# A nanobody against a PepSY-like protein from Alistipes putredinis

The target is a PepSY-like domain-containing protein from Alistipes putredinis: MKGAVAPQELPGEARSFIAQHYPEENPVLVIKTLDELAVTYKVVFADGTQVKFRRNGMWREIKSRSRAVPSAVVPAQIADYVARNFPGTFLVGIEHTCREWEVKLNNTIELTFDDKRFALKEYDD

The starting binder is a nanobody (VHH) of 120 residues: QVQLVETGGGLVQAGGSLRLSCAASGNDFSDYTMGWFRQAPGKQRELVAAISSRGNPAYADSVKGRFTISRDNTKGSVYLQMNSLKPEDTAVYYCAAAERRMSPKSADYWGRGTQVTVSS

Folding the sequences together gives this model.
């Protein structure tokens, strides 16, 4: 089940995240999804940037069409890898699961790193 | 029938070089991502280097600057030039091919592996 909800229904941590990293930007759409035992929220901004939050309000996934994801959400090990291996690029997407980090670059390359050591696990060009 | 066959493994002293080759047969791999993985005893198989069908390489941090992946689509071959070898590079090295994502779960074809041993 999913449906549009008011931004005020977002968990406090999600509202704080938006205020910190997308200041003075108002969501154009907030979708609440209830799937089996999980509640998630998807926030959409005017430029098409999407942020997914877990039930507890912690971010899970950020996808943008053309702007960089907030630098604060990118582990230093991943930022350093991208700077060394793909100079002149920046992240337009990032997702953190319990086991992996997945990133998408502005040149369409996708990379997956393991959560603990940040070893490169997956490459898609 | 598709096959990937690795050659060029062996024993080498630290600081030395080896060149691995992967001969691909039974299919046209020019649209595939090609890659090298390695597995040391007691460790998980890890991606060492990959090269996309567009020719863009990606490397594990542990080998960046020392290893170079390349491909020759006319011969159906993929190479891994390994320089400045260290004892921690000791592993079985595997060639792999994937239509899209290169990973242990998504690779479509695997070679049987070639042993690389780096002595101190």
């Amino acid at each position: 089940m999913k449906g549009a909800v008011a931004p005020q229904e977002l968990p406090g941590e999600a509202r704080s995240f938006i205020a910190q990293h997308y200041p003075e930007e108002n969501p154009v759409l907030v979708i609440k999804t209830l799937d089996e035992l999980a509640v998630t929220y998807k926030v959409v901004f005017a430029d098409g940037t999407q942020v997914k939050f877990r039930r507890n309000g912690m971010w899970r996934e950020i996808k943008s069409r053309s702007r960089a994801v907030p630098s604060a959400v990118v582990p230093a090990q991943i930022a350093d890898y991208v700077a060394r291996n793909f100079p002149g690029t920046f992240l337009v997407g990032i997702e953190h699961t319990c086991r992996e980090w997945e990133v998408k670059l502005n040149n369409t390359i996708e990379l997956t790193f393991d959560d603990k050591r940040f070893a490169l696990k997956e490459y898609d060009d | 029938q598709v096959q990937l066959v690795e050659t060029g493994g062996g024993l080498v002293q630290a600081g030395g070089s080896l060149r691995l080759s992967c001969a691909a047969s039974g299919n046209d791999f020019s649209d595939y991502t090609m890659g090298w993985f390695r597995q040391a005893p007691g460790k998980q198989r890890e991606l060492v280097a990959a090269i996309s069908s567009r020719g863009n390489p990606a490397y594990a941090d542990s080998v960046k600057g020392r290893f170079t992946i390349s491909r020759d689509n006319t011969k159906g071959s993929v190479y891994l030039q390994m320089n400045s070898l260290k004892p921690e590079d000791t592993a079985v090295y595997y060639c792999a091919a994937a239509e899209r994502r290169m990973s242990p779960k998504s690779a479509d074809y695997w070679g049987r592996g070639t042993q690389v041993t780096v002595s101190s």

The site lies toward the target's C-terminus. A helix supplies Y81, R84 and N85, followed by F86 in a loop. L120 leads into a strand made of K121, E122, Y123 and D124, and D125 ends the chain. Numbering runs sequentially along each chain and follows no antibody scheme.

Every structure and every change in binding described here is a computed prediction, and none has been measured. Each design is made from, and compared with, the best one so far, called the parent.

## The CDR2 and CDR3 loops

The binder with N56→S, in CDR2, is predicted to bind the target less avidly than the parent, which here is the starting nanobody. Serine keeps a polar group but has a shorter reach. Neither binder can be placed on the target reliably, so the loss cannot be traced to a contact. N56 stays.

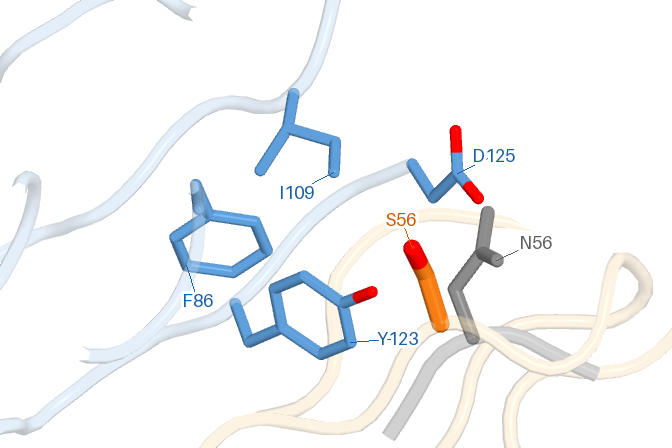
N56→S is shown with the old side chain in gray, the new one in orange, and target residues F86, I109, Y123 and D125 in blue. In every panel, a dashed line is a polar contact in that particular model; some don't hold up in repeat predictions, and the text doesn't count them.

In the M102→L + S103→V variant, predicted recognition of the target is poorer. Branched hydrophobic side chains replace a flexible methionine and a small polar serine in CDR3. The binding geometry remains uncertain, and the pair is dropped.

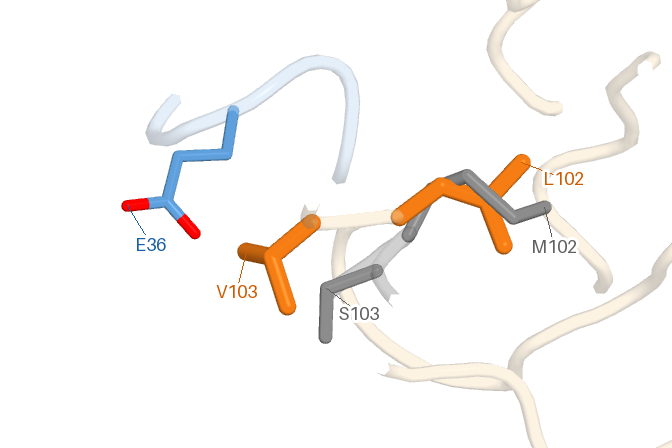
M102→L + S103→V is shown with target E36, the parent overlaid on the variant's pose.

As for Y59→L, in CDR2, the binder is expected to end up binding about as well as before. The aromatic ring seems dispensable in this background, though there is no trustworthy complex to show why. The parent keeps its tyrosine.

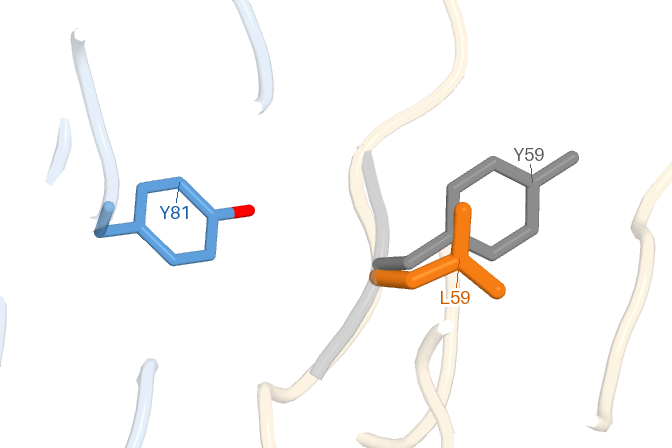
Y59→L is shown with target Y81.

The binder with M102→W + S103→I is expected to bind less avidly than the parent. Its placement is again unresolved. This bulkier pair is also set aside, and it hints that simply making this part of CDR3 more hydrophobic does not help.

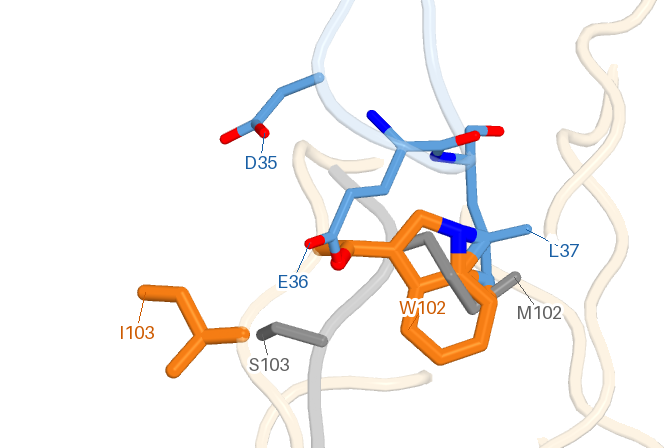
M102→W + S103→I is shown with target D35, E36 and L37, the parent superposed on the variant's pose.

In the P57→D + S103→R variant, computed recognition is poorer. CDR2 trades a rigid proline for an acid while CDR3 gains a long basic side chain. No dependable contacts explain the result, the two effects cannot be separated, and neither substitution is kept.

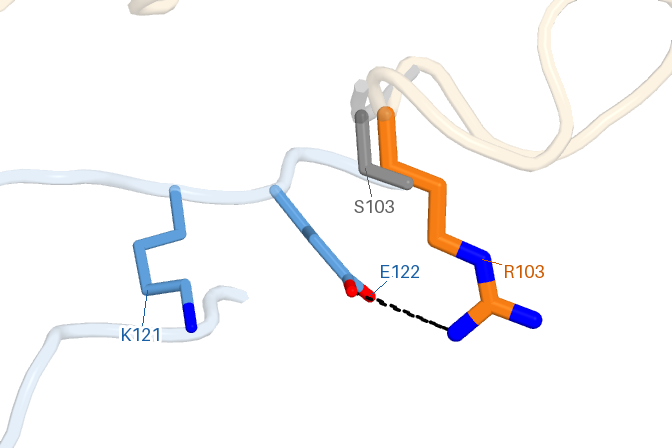
S103→R is shown with target K121 and E122.

With R54→S + R100→E, the binder ends up with worse predicted binding. CDR2 and CDR3 each lose an arginine, and CDR3 gains an acid. That shift in charge might suit the acidic target strand poorly, but without a settled geometry this is conjecture. Both arginines stay.

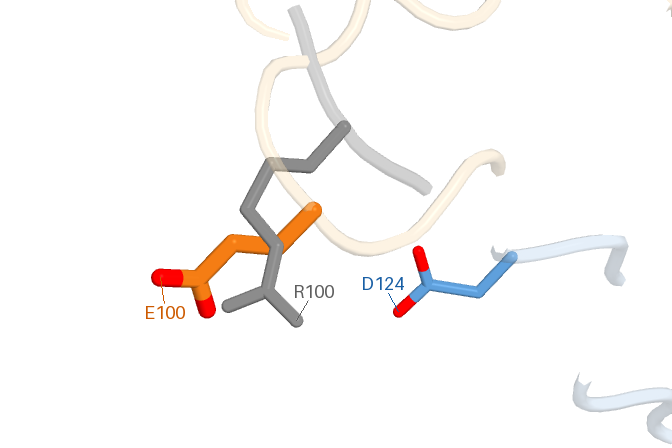
R100→E is shown with target D124.

The binder with M102→H is predicted to bind less avidly than the parent. A polar ring replaces the flexible, nonpolar chain, and this time position 102 changes alone. Methionine is therefore preferred to histidine and is retained, although the complex is too uncertain to supply a reason.

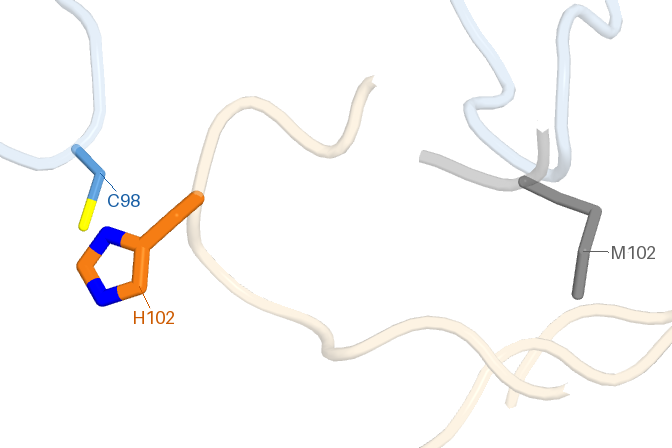
M102→H is shown with target C98, the parent overlaid on the variant's pose.

In the P104→E variant, predicted recognition of the target is far better. The nanobody now takes up a definite position, yet E104, in CDR3, makes no persistent contact with the target, so direct contacts do not explain the gain. Removing proline may free the loop backbone to adopt a suitable shape, or the glutamate may feel a longer-range attraction to target K121. This design becomes the parent.

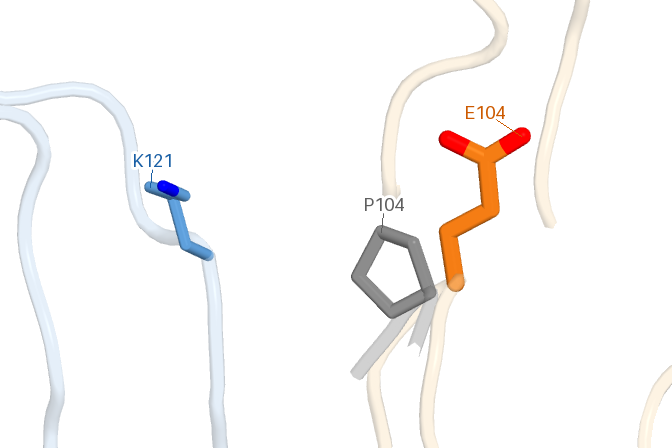
P104→E is shown with target K121.

## CDR3 and the acidic strand

As for A98→S + R100→G, both in CDR3, the binder is computed to bind about as well as before. Position 98 has no lasting contact with the target as either alanine or serine. Binder R100 only grazes target Y123 and D124, and glycine still brushes D124, so there is probably little to lose in this parent. The pair is not carried forward.

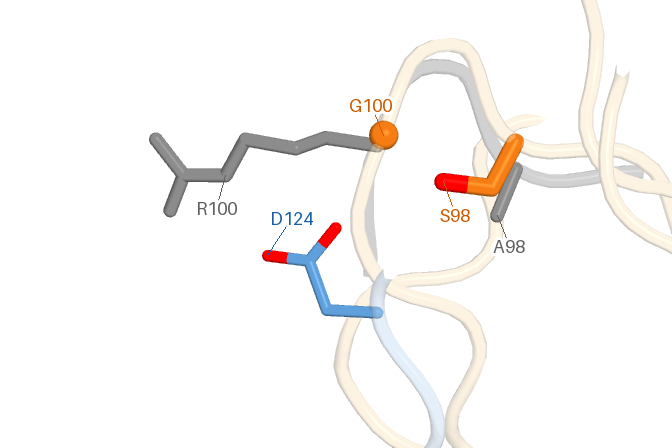
A98→S + R100→G is shown with target D124.

The binder with R101→K is expected to bind more avidly than the parent. In CDR3, R101 forms salt bridges with target E110, E122 and D124 and lies against E122 and D124. Lysine keeps that packing and the positive charge but loses the salt bridges, so its own contacts do not account for the improvement.

The neighboring binder residue R100, however, now rests against target D124 and forms a salt bridge with it. The slimmer lysine may let the loop settle differently, which is a reason to look beyond the substituted residue. R101→K joins P104→E in the parent.

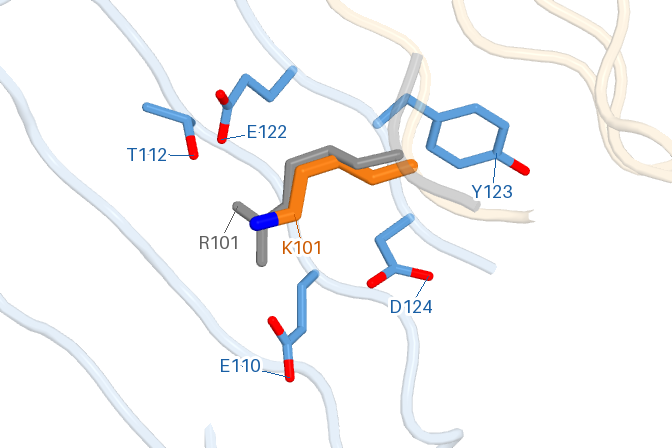
R101→K is shown with target E110, T112, E122, Y123 and D124.

## CDR2 around target Y123

In the S52→E + R100→K variant, predicted recognition is far poorer. In the parent, S52 of CDR2 sits against target Y123 and D125 and hydrogen-bonds to D125, while R100 pairs with target D124. The variant can no longer be positioned with confidence.

A plausible cause is that glutamate puts extra bulk and a negative charge beside an aspartate that had a small hydroxyl as its partner. Lysine at 100 preserves the charge, but it is not tested alone and may share responsibility. Both substitutions are discarded.

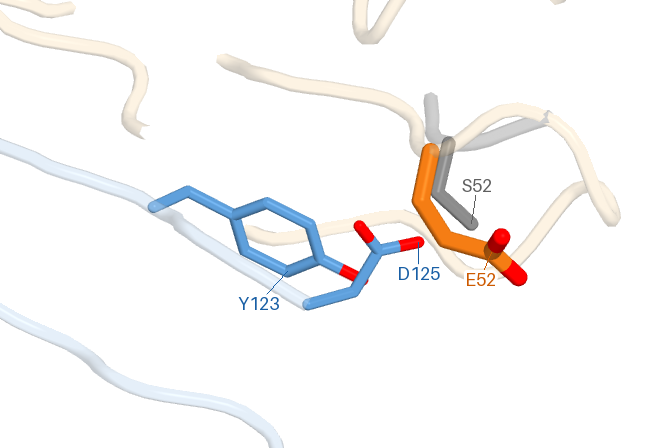
S52→E is shown with target Y123 and D125.

With A58→V, in CDR2, the binder ends up with about the same predicted binding. Alanine touches target Y123, and valine extends that contact to F86 and L120, a chemically reasonable match for a nonpolar side chain. Elsewhere, binder R100 loses its packing and salt bridge with target D124. The gain and loss may cancel, and A58 stays.

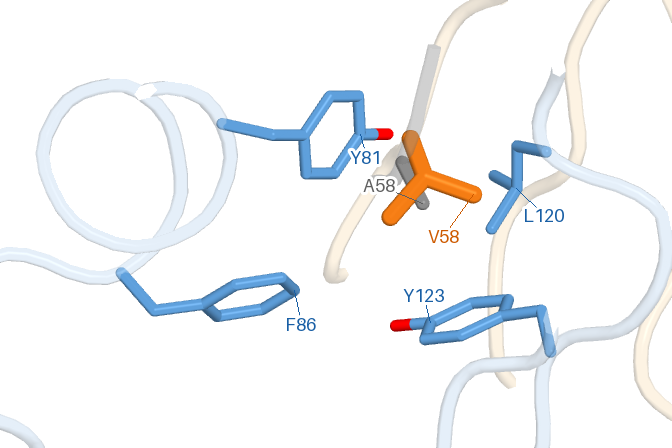
A58→V is shown with target Y81, F86, L120 and Y123.

## CDR1 and the base of CDR3

The binder with M34→I + D108→Q is predicted to bind more avidly than the parent. Neither position 34 in CDR1 nor 108 in CDR3 consistently touches the target, before or after, so the contacts offer no explanation. Residue 34 usually points into a nanobody's core, where isoleucine could alter the support for the loops. Glutamine at 108 removes a negative charge from a binder that faces an acidic strand. Either or both could matter, and they enter the parent together.

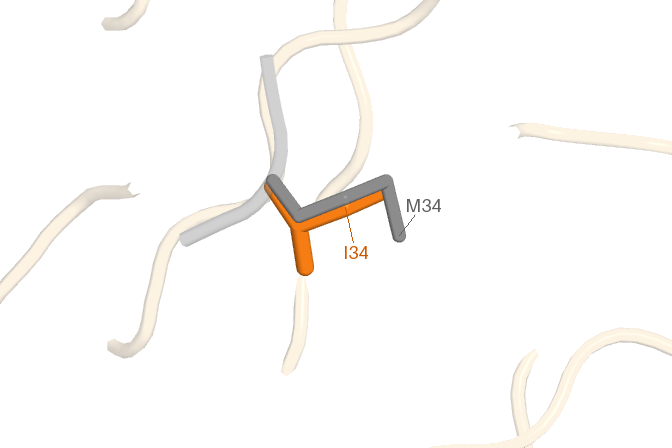
M34→I is shown with no target residue near enough to be drawn.

## Side chains facing the target strand

In the A50→L variant, computed recognition is far poorer. Alanine and leucine both lie against target Y123 from this CDR2 position, and the losses appear further along the loop. Binder S52 no longer nestles against target D125, and binder N56 loses its backbone hydrogen bond to Y123 and its hydrogen bond to D125. The larger side chain probably acts as a wedge, holding CDR2 away from the strand. A50 is retained.

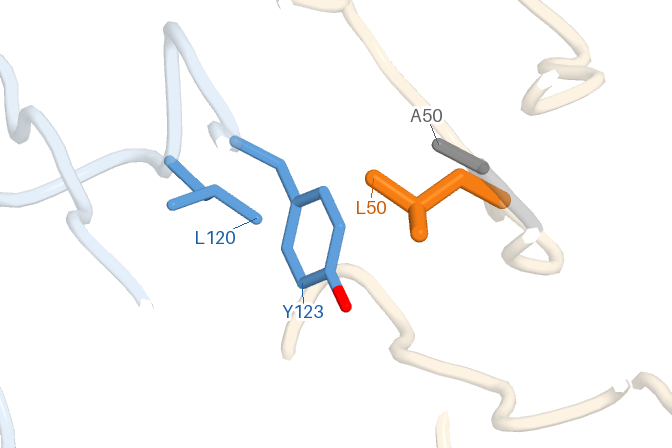
A50→L is shown with target L120 and Y123.

As for K101→N, in CDR3, the binder is expected to end up binding worse. Lysine lies along target E122 and D124. Asparagine still touches D124 but exchanges the packing against E122 for a hydrogen bond. A long, positive side chain probably suits these acids better than a short, neutral one. Charge cannot be the whole story, since lysine is also favored over arginine. K101 stays.

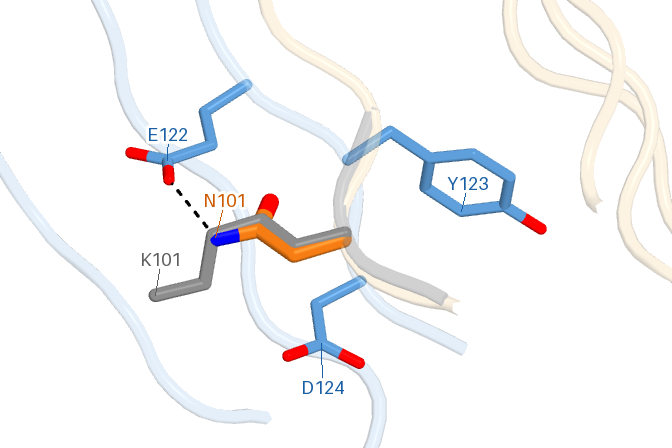
K101→N is shown with target E122, Y123 and D124.

## The whole interface

The best design carries M34→I + R101→K + P104→E + D108→Q. It is predicted to bind far better than the starting nanobody, and its interface is modelled with moderate confidence.

Its sequence is: QVQLVETGGGLVQAGGSLRLSCAASGNDFSDYTIGWFRQAPGKQRELVAAISSRGNPAYADSVKGRFTISRDNTKGSVYLQMNSLKPEDTAVYYCAAAERKMSEKSAQYWGRGTQVTVSS

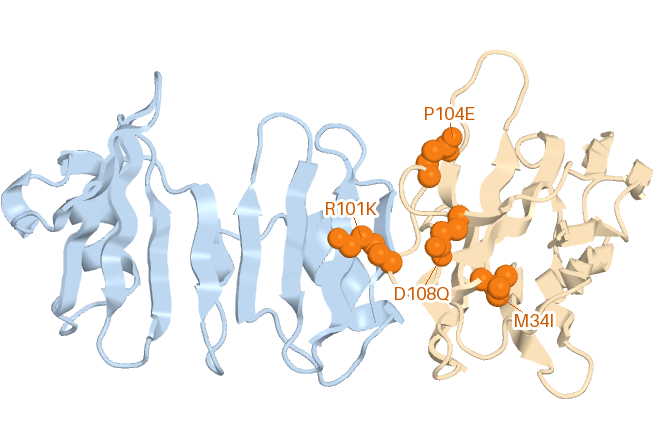
The final complex is shown with the target in pale blue, the binder in pale orange, and the side chains that differ from the start as orange spheres.

The predictions favor a binder that fits closely around target Y123 and its acidic neighbors. In CDR2, A50, S52 and A58 rest against Y123, N56 makes a backbone hydrogen bond to it, and S52 and N56 hydrogen-bond to target D125. The favored side chains are a small one at 50, probably a small polar one at 52, and asparagine over serine at 56. Position 58 accepts alanine or valine.

In CDR3, M102 hydrogen-bonds backbone to backbone with target Y123, S103 touches E122, and R100 and K101 meet the strand's acids. Lysine is the preferred residue of those tried at 101, and no tested replacement improves on M102 or S103. The need for arginine at 100 is less certain. Away from direct contact, the predictions strongly favor glutamate over proline at 104, and they favor I34 with Q108 as a pair.

At the target helix, binder Y59 makes a backbone hydrogen bond to Y81, framework D61 forms a salt bridge with R84, and framework K64 hydrogen-bonds to N85. Binder L47 lies against target L120. These framework positions are never varied, so their preferences are untested.

The predictions argue against extra bulk at 50, a short neutral residue at 101, the hydrophobic pairs tried at 102 and 103 and, more tentatively, acids at 52 or 100, where they would face the target's own.